# Side-chain replacements in a nanobody against a MoaD/ThiS family protein

The only tryptophan of the target, a MoaD/ThiS family protein from Halobacteria, lay in a loop beside an acidic helix, at the site addressed by a designed nanobody (VHH). Binding was never measured, and every structure and outcome described here was computed.

Target sequence: MVGHQTQNHFGRTATSRRGRRLQTMEVHFDFFGPMRDAVGRKRVTRTFDGTTTVDAALESLCVAFDGLTDHLRDDDGGWTRQVTVTVDGTNVRQLDGYGTTLSDGDVVRLAPPVVGG

Starting binder: EVQLVESGGGLVQPGGSLRLSCAASGFTLSNNFMAWYRQAPGKGRELVAGIINNRQPFYADSVKGRFTISRDNAKNTLYLQMNSLRPEDTAVYYCAARPLSSGYGESSPYYWGQGTLVTVSS

This is the structural model for those sequences.
Amino acid sequence: MVGHQTQNHFGRTATSRRGRRLQTMEVHFDFFGPMRDAVGRKRVTRTFDGTTTVDAALESLCVAFDGLTDHLRDDDGGWTRQVTVTVDGTNVRQLDGYGTTLSDGDVVRLAPPVVGG
Amino acid sequence: EVQLVESGGGLVQPGGSLRLSCAASGFTLSNNFMAWYRQAPGKGRELVAGIINNRQPFYADSVKGRFTISRDNAKNTLYLQMNSLRPEDTAVYYCAARPLSSGYGESSPYYWGQGTLVTVSS
Repeated sequence: MVGHQTQNHFGRTATSRRGRRLQTMEVHFDFFGPMRDAVGRKRVTRTFDGTTTVDAALESLCVAFDGLTDHLRDDDGGWTRQVTVTVDGTNVRQLDGYGTTLSDGDVVRLAPPVVGG
Repeated sequence: EVQLVESGGGLVQPGGSLRLSCAASGFTLSNNFMAWYRQAPGKGRELVAGIINNRQPFYADSVKGRFTISRDNAKNTLYLQMNSLRPEDTAVYYCAARPLSSGYGESSPYYWGQGTLVTVSS
């Protein structure tokens, strides 16, 4: 992929690979219900060094916010089915599941299954 | 079959250092999360440090600045360098790995090592 780079004072483009440099990307996480309480705020923004997935991004959250583990994981350490995960409003089950690739500026929402309940 | 074998635990005085190693085998996946957990007596397991795809490390606040996670791709070995150890770091330390790209809307479970005991005591 050949990417266009906006010129800036810092020259941040030096890290790209394969026609497109690895750049920092930001993902916004919105928390609802018990997850919001555990984090202490509605939104957290995380920065990643290049391409990531929902799965990897959620792991980074659990390291940063210990209180999330009990809400996000099943007993085997995988992610619970009791939490709805969306990317820009689309449930990841309609995408590539936890393997869904994230893009700069994506909003990931973590909510309890209120509608199903 | 994923197998994880920890080593490097032991008895150390406060302020000391230890380096834990975790030899991994059976890893055929290109995308994984590897981590160190610890469990103190009477406590649940807590995530201490993790690394995504051998590049970006993440740390629990309780160990940030004192512990360093790293991976040697050639040896398929995960490390935890623990410096400035404190009595509250006493725990069984477990190596853990989880494949990241499930593709089914489900996530893979963790695979666990047997654990290695770290005791920090005067």

Residues are numbered sequentially along each chain, not by an antibody scheme. In the starting model, the binder's CDR3 lay against the target loop carrying W79, while binder R98 formed salt bridges with D55 and E59 of the target helix. CDR1, CDR2 and framework residue L47 covered more of that helix, and CDR2 also reached the target strand at F48 and D49. Each mutant was made from the running best, initially the starting binder, and compared with it.

## CDR1 and CDR3 around the acidic helix

If F33Y was made in CDR1, binding to the target was predicted to be far poorer. Binder F33 had rested against target E59, and the mutant could not be placed reliably on the target. Tyrosine adds only a hydroxyl, which suggested that the ring tip had little room or no suitable polar partner.

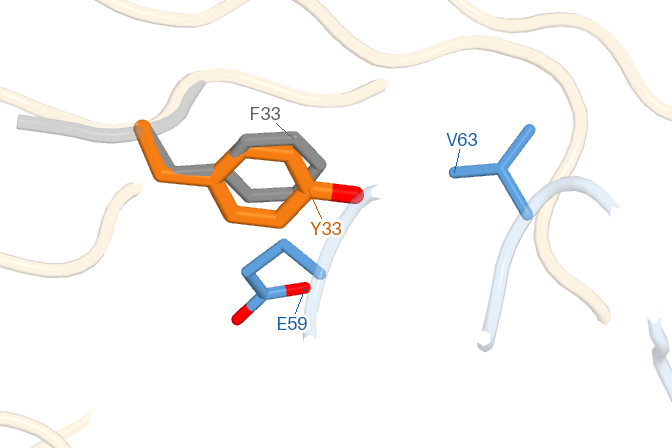
F33Y overlaid on the earlier pose, with the old side chain in gray, the new one in orange, and target E59 and V63 in blue. Throughout, dashed lines are the polar contacts of just the one model drawn; only those that persist from model to model count as bonds in the text.

The CDR3 replacement L100R in the binder was predicted to weaken binding greatly. Binder L100 had lain against target D55, whereas the arginine mutant had no well-defined binding mode. A positive charge might seem suited to an acidic helix, but the long side chain probably fitted badly where a compact hydrophobic one had been.

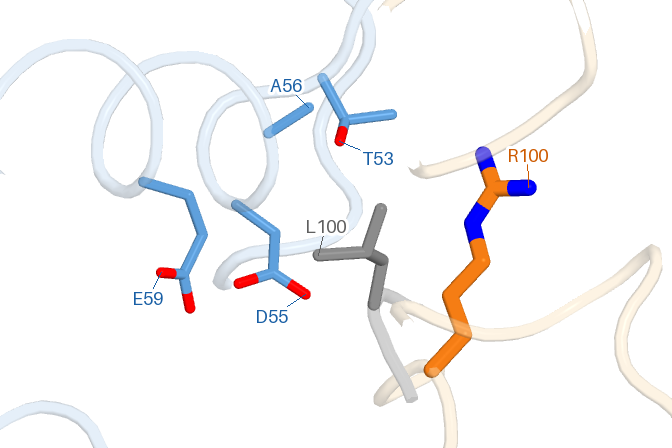
L100R with target T53, D55, A56 and E59.

Where G103A was made in CDR3, the binder's predicted affinity slipped. Binder G103 had only grazed target D96, and the mutant's placement was uncertain. So slight a contact did not explain the loss, although the loop may have needed a backbone shape that glycine adopts more easily than alanine.

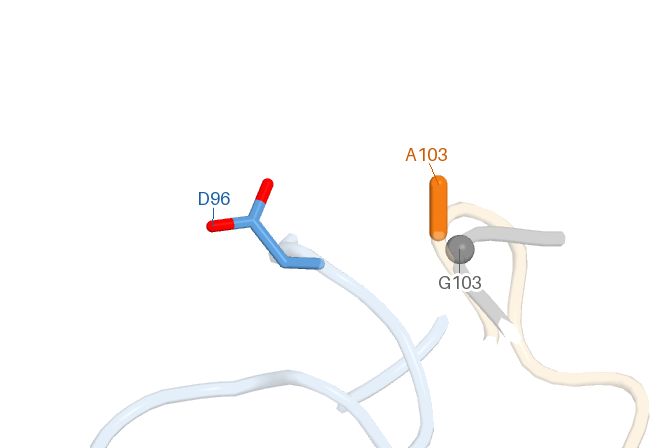
G103A with target D96.

If F33N was made, binding was expected to be much poorer. Asparagine removed the binder ring that had covered target E59, and no dependable complex emerged. Together with the tyrosine mutant, this suggested that the position favored a large side chain without polar groups, able to lie along the carbon portion of the glutamate.

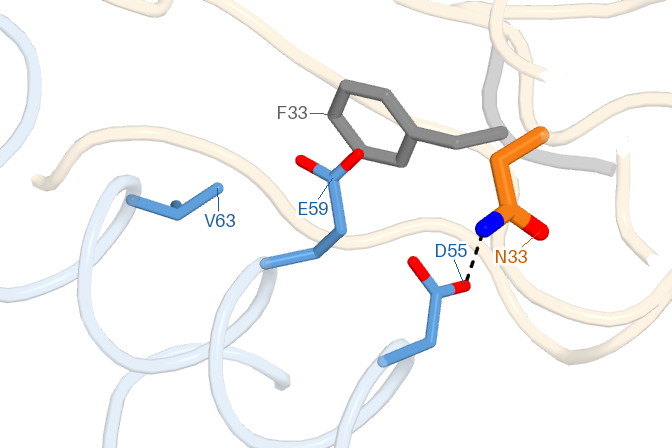
F33N with target D55, E59 and V63.

The CDR3 replacement Y110T sharply weakened modelled binding. Binder Y110 had hydrogen-bonded to target E59, leaned on target R73 and G77, and made a backbone-to-backbone hydrogen bond with target D76. The mutant had no settled position. Short, beta-branched threonine may have lacked the reach or backbone preference to sit against this target loop.

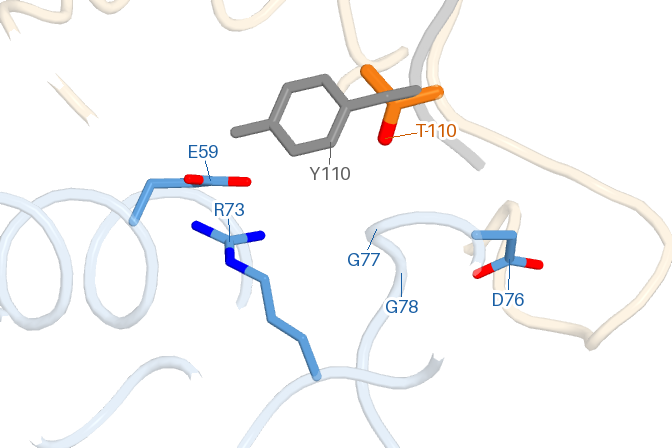
Y110T overlaid on the earlier pose, with target E59, R73, D76, G77 and G78.

Where L100Y was made, computed affinity fell steeply. The binder leucine's contact with target D55 gave way to an unresolved interface. Tyrosine and arginine differ in chemistry but are both larger than leucine and polar at the tip, so excess size or polarity was the likely shared problem.

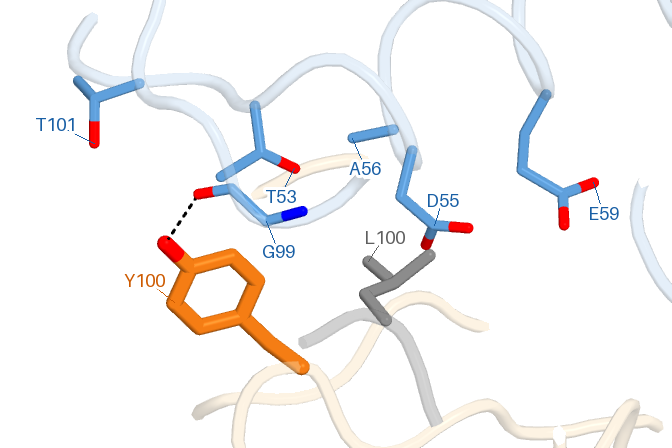
L100Y with target T53, D55, A56, E59, G99 and T101.

## CDR3 and the target loops at W79 and Y98

If G105N was made in CDR3, binding was predicted to be far poorer. Binder G105 had brushed target Y98, and the mutant could not be positioned with any certainty. Little direct contact was at stake, so the added side chain may instead have crowded or reshaped the binder loop.

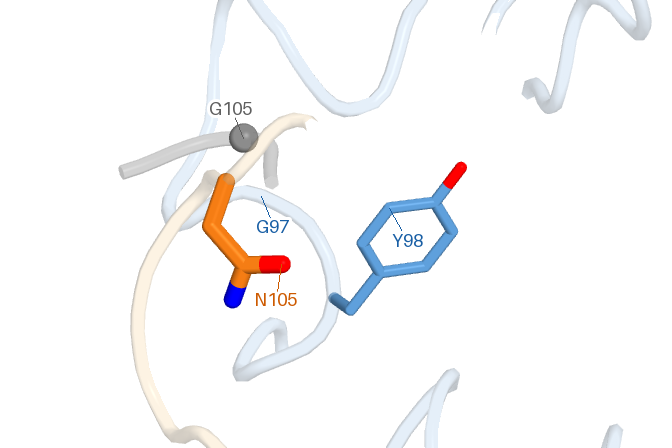
G105N overlaid on the earlier pose, with target G97 and Y98.

The nearby replacement S107G in the binder greatly weakened predicted binding. Binder S107 had nestled against target W79 and Y98 and hydrogen-bonded to the W79 backbone. With glycine, no reliable arrangement was found. Removing the small polar side chain probably cost an anchor and loosened CDR3.

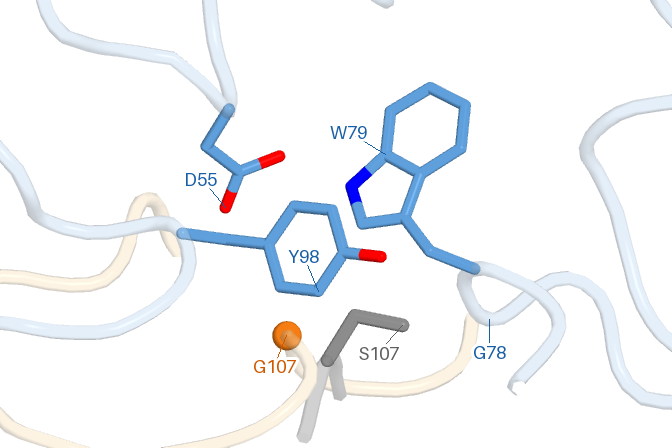
S107G with target D55, G78, W79 and Y98.

Where P99R was made in CDR3, predicted affinity climbed steeply, and the mutant became the running best. Binder P99 had made no consistent contact, and R99 only skimmed target D55. The larger change was at binder S101, which gained backbone and side-chain hydrogen bonding to target D55 and contact with target Y98, while binder R98 lost its packing against target W79. Releasing proline's backbone constraint may have let the loop settle closer, and the added positive charge may also have suited the acidic surface.

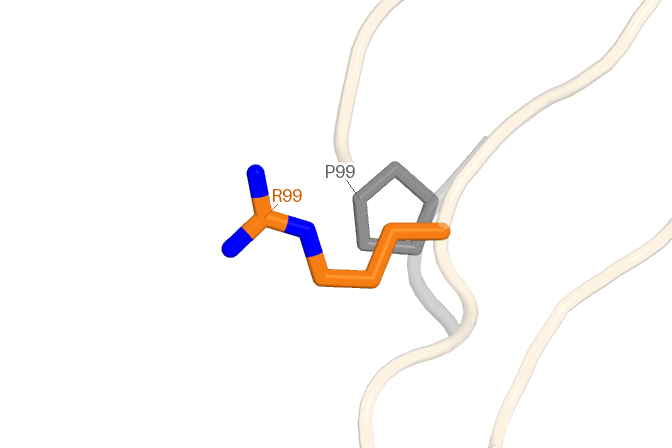
P99R, with no target residue near enough to be drawn.

## The helix face and the target loop at D76

If G50M was made in CDR2, binding was expected to be much poorer than for the running best, which now carried P99R. Binder G50 had been just within reach of target V63, and the mutant gave no clear complex. Methionine probably needed more space than was available against the helix.

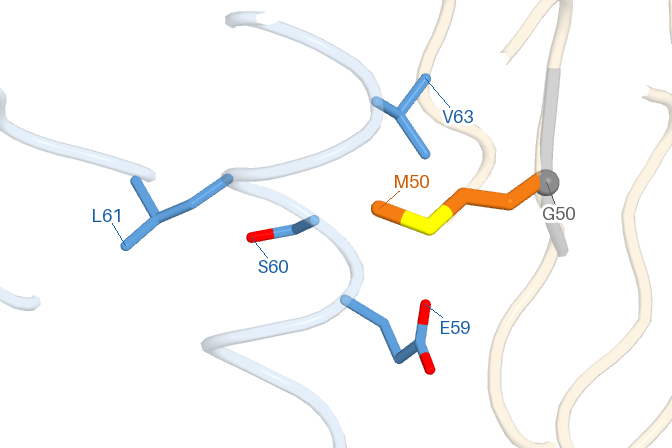
G50M overlaid on the earlier pose, with target E59, S60, L61 and V63.

The CDR3 replacement Y110M strengthened predicted binding and was carried forward. Binder M110 kept the backbone hydrogen bond with target D76 and the contact with target G77, but gave up the tyrosine's interactions with target E59 and R73. Elsewhere, binder I52 gained contact with target E59 and S60, and binder R98 returned to target W79. Binder L47 lost contact with target C62, and binder Q56 with target F48 and the T47 backbone. The tyrosine hydroxyl was thus dispensable, and a flexible nonpolar chain may have fitted the loop more easily.

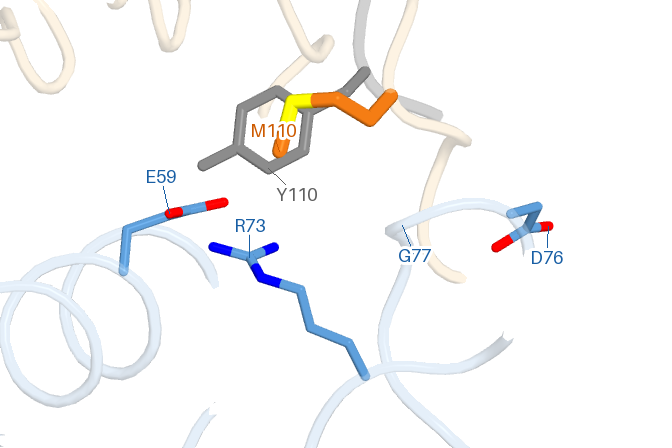
Y110M with target E59, R73, D76 and G77.

Where M110K was made in the P99R/Y110M running best, modelled affinity dropped sharply. Methionine had sat against target D76 and G77, but the lysine mutant had no trustworthy placement. The side chains are similar in length, which pointed to charge as the cause, perhaps through partial burial or repulsion from target R73.

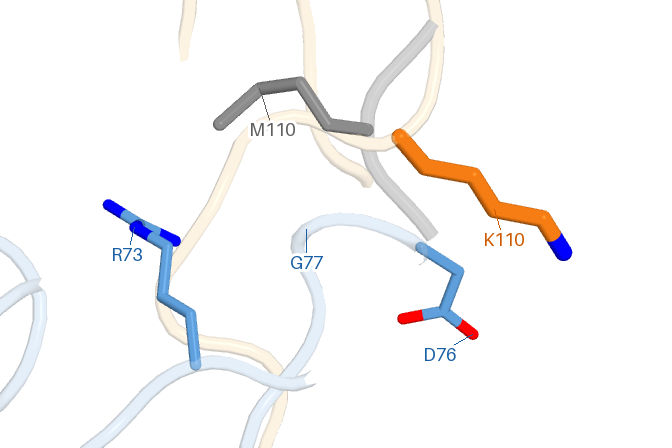
M110K overlaid on the earlier pose, with target R73, D76 and G77.

If I52R was made in CDR2, binding was predicted to be far poorer. Binder I52 had covered target A56, E59 and S60, and the mutant's interface was undefined. Despite the nearby glutamate, this part of the helix appeared to favor compact nonpolar packing over a long, charged side chain.

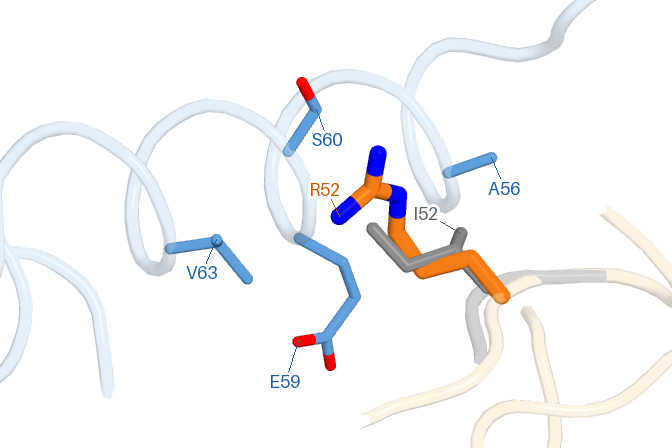
I52R overlaid on the earlier pose, with target A56, E59, S60 and V63.

## The middle of CDR3 and the strand-facing edge of CDR2

The CDR3 replacement G105R weakened computed binding. Binder G105 had lightly touched target D96, G97 and Y98, and arginine made only glancing contact with D96 and Y98. Binder L47 regained target C62 and binder Q56 regained the target T47 backbone, but binder I52 lost target E59 and S60, and binder E46 came near the like-charged target D66. As with asparagine, a side chain here seemed to disturb the fit without adding a firm contact of its own.

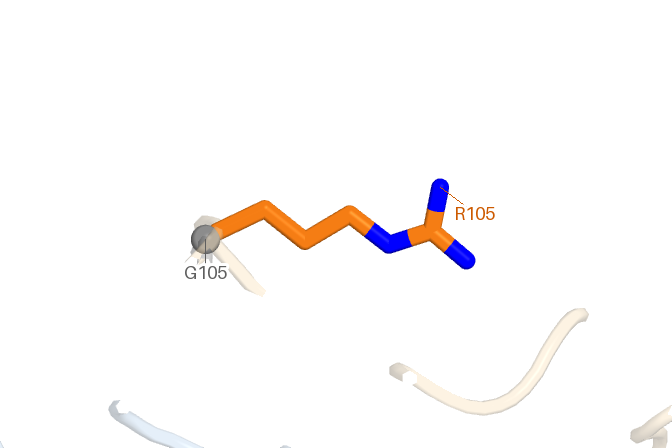
G105R, with no target residue near enough to be drawn.

Where L100I was made, predicted affinity was roughly preserved, and the running best kept leucine. Isoleucine lay against target D55 and A56 just as leucine had, and binder S101 gained a backbone hydrogen bond to target T53 without evident benefit. Set against the arginine and tyrosine mutants, this supported a preference for a medium-sized aliphatic side chain.

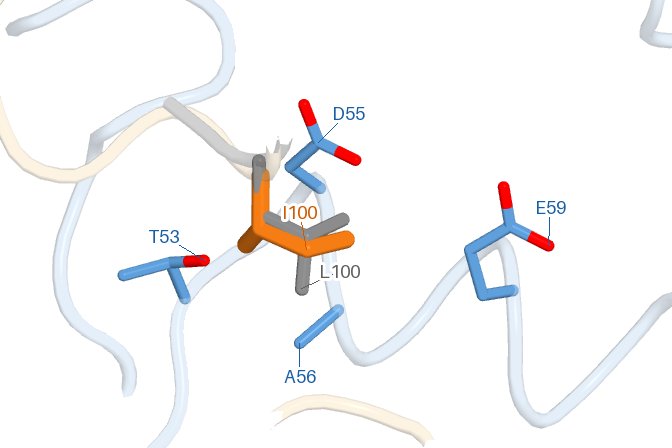
L100I with target T53, D55, A56 and E59.

If E106Y was made in CDR3, binding was expected to be comparable, and the replacement was not retained. The salt bridge between binder E106 and target R81 became a packing contact with the same arginine, while binder S101 lost its packing and side-chain hydrogen bond with target D55. Aromatic rings can lie favorably against arginine, which may have offset these losses.

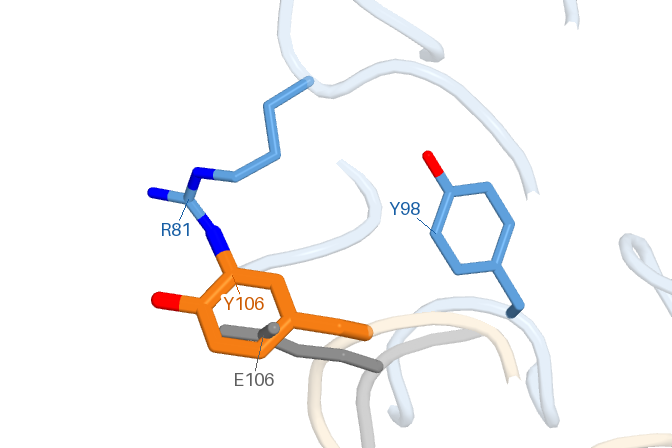
E106Y with target R81 and Y98.

The CDR2 replacement R55G in the binder strengthened predicted binding and was kept. Binder R55 had hydrogen-bonded to the backbone of target D49, whereas glycine made no lasting contact. Binder N54 took over bonding to that backbone, binder Q56 bonded to the target T47 backbone, and binder L47 regained target C62. Binder I52 lost target E59 and S60, and binder S101 lost its side-chain hydrogen bond to target D55. Glycine may have allowed CDR2 to turn so that its neighbors met the target strand more closely.

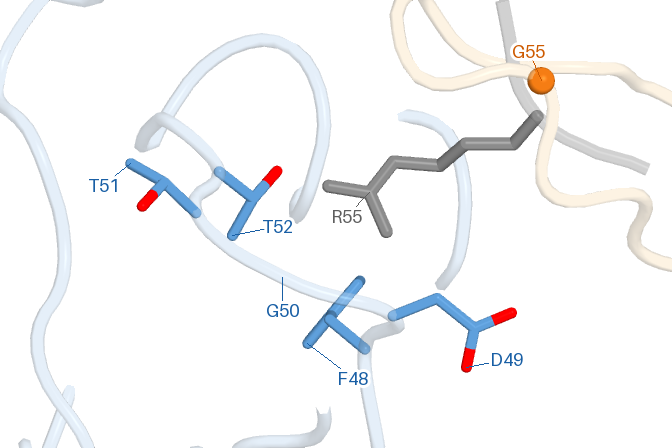
R55G with target F48, D49, G50, T51 and T52.

## The interface as a whole

The best design overall was R55G/P99R/Y110M. It was predicted to bind far better than the starting binder, through a well-defined modelled interface.

Final binder: EVQLVESGGGLVQPGGSLRLSCAASGFTLSNNFMAWYRQAPGKGRELVAGIINNGQPFYADSVKGRFTISRDNAKNTLYLQMNSLRPEDTAVYYCAARRLSSGYGESSPMYWGQGTLVTVSS

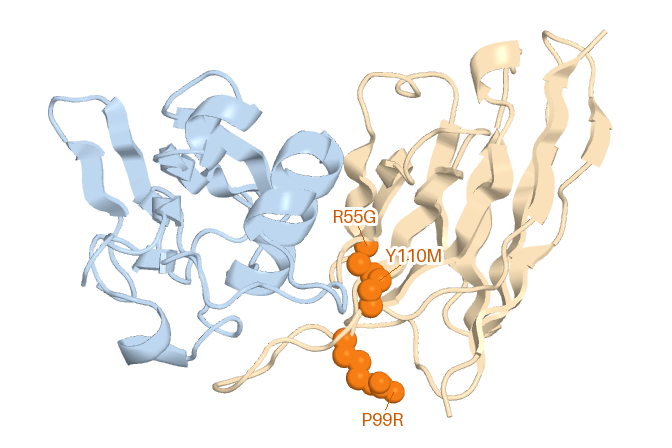
The whole final complex, with the target in pale blue, the binder in pale orange, and side chains that differ from the start as orange spheres.

Along the target helix, the predictions favored nonpolar cover from binder F33, L47, I52, F58 and L100. Phenylalanine was preferred at position 33, and leucine or isoleucine at 100. The helix's acidic residues were met by binder R98, salt-bridged to target D55 and E59, and by the backbone of binder S101. On the target strand, binder N54 and Q56 supplied hydrogen bonds to the backbone. The roles of binder L47, N54, Q56, F58, R98 and S101 rested on modelled contacts alone, since none was replaced.

At the target's tryptophan loop, the predictions favored serine at binder position 107 and a long, uncharged side chain at 110, where methionine did best. Binder position 106 accepted either glutamate or tyrosine. Arginine at binder position 99 and glycine at 55 were favored despite making little or no contact, apparently because they helped their neighbors engage.

The predictions argued against enlarging binder G50, G103 or G105, adding polarity at position 33, placing arginine or tyrosine at 100, and using threonine at 110. Although the site was acidic, positive charge was strongly disfavored at binder positions 52, 100 and 110, where the modelled target preferred nonpolar side chains of suitable size.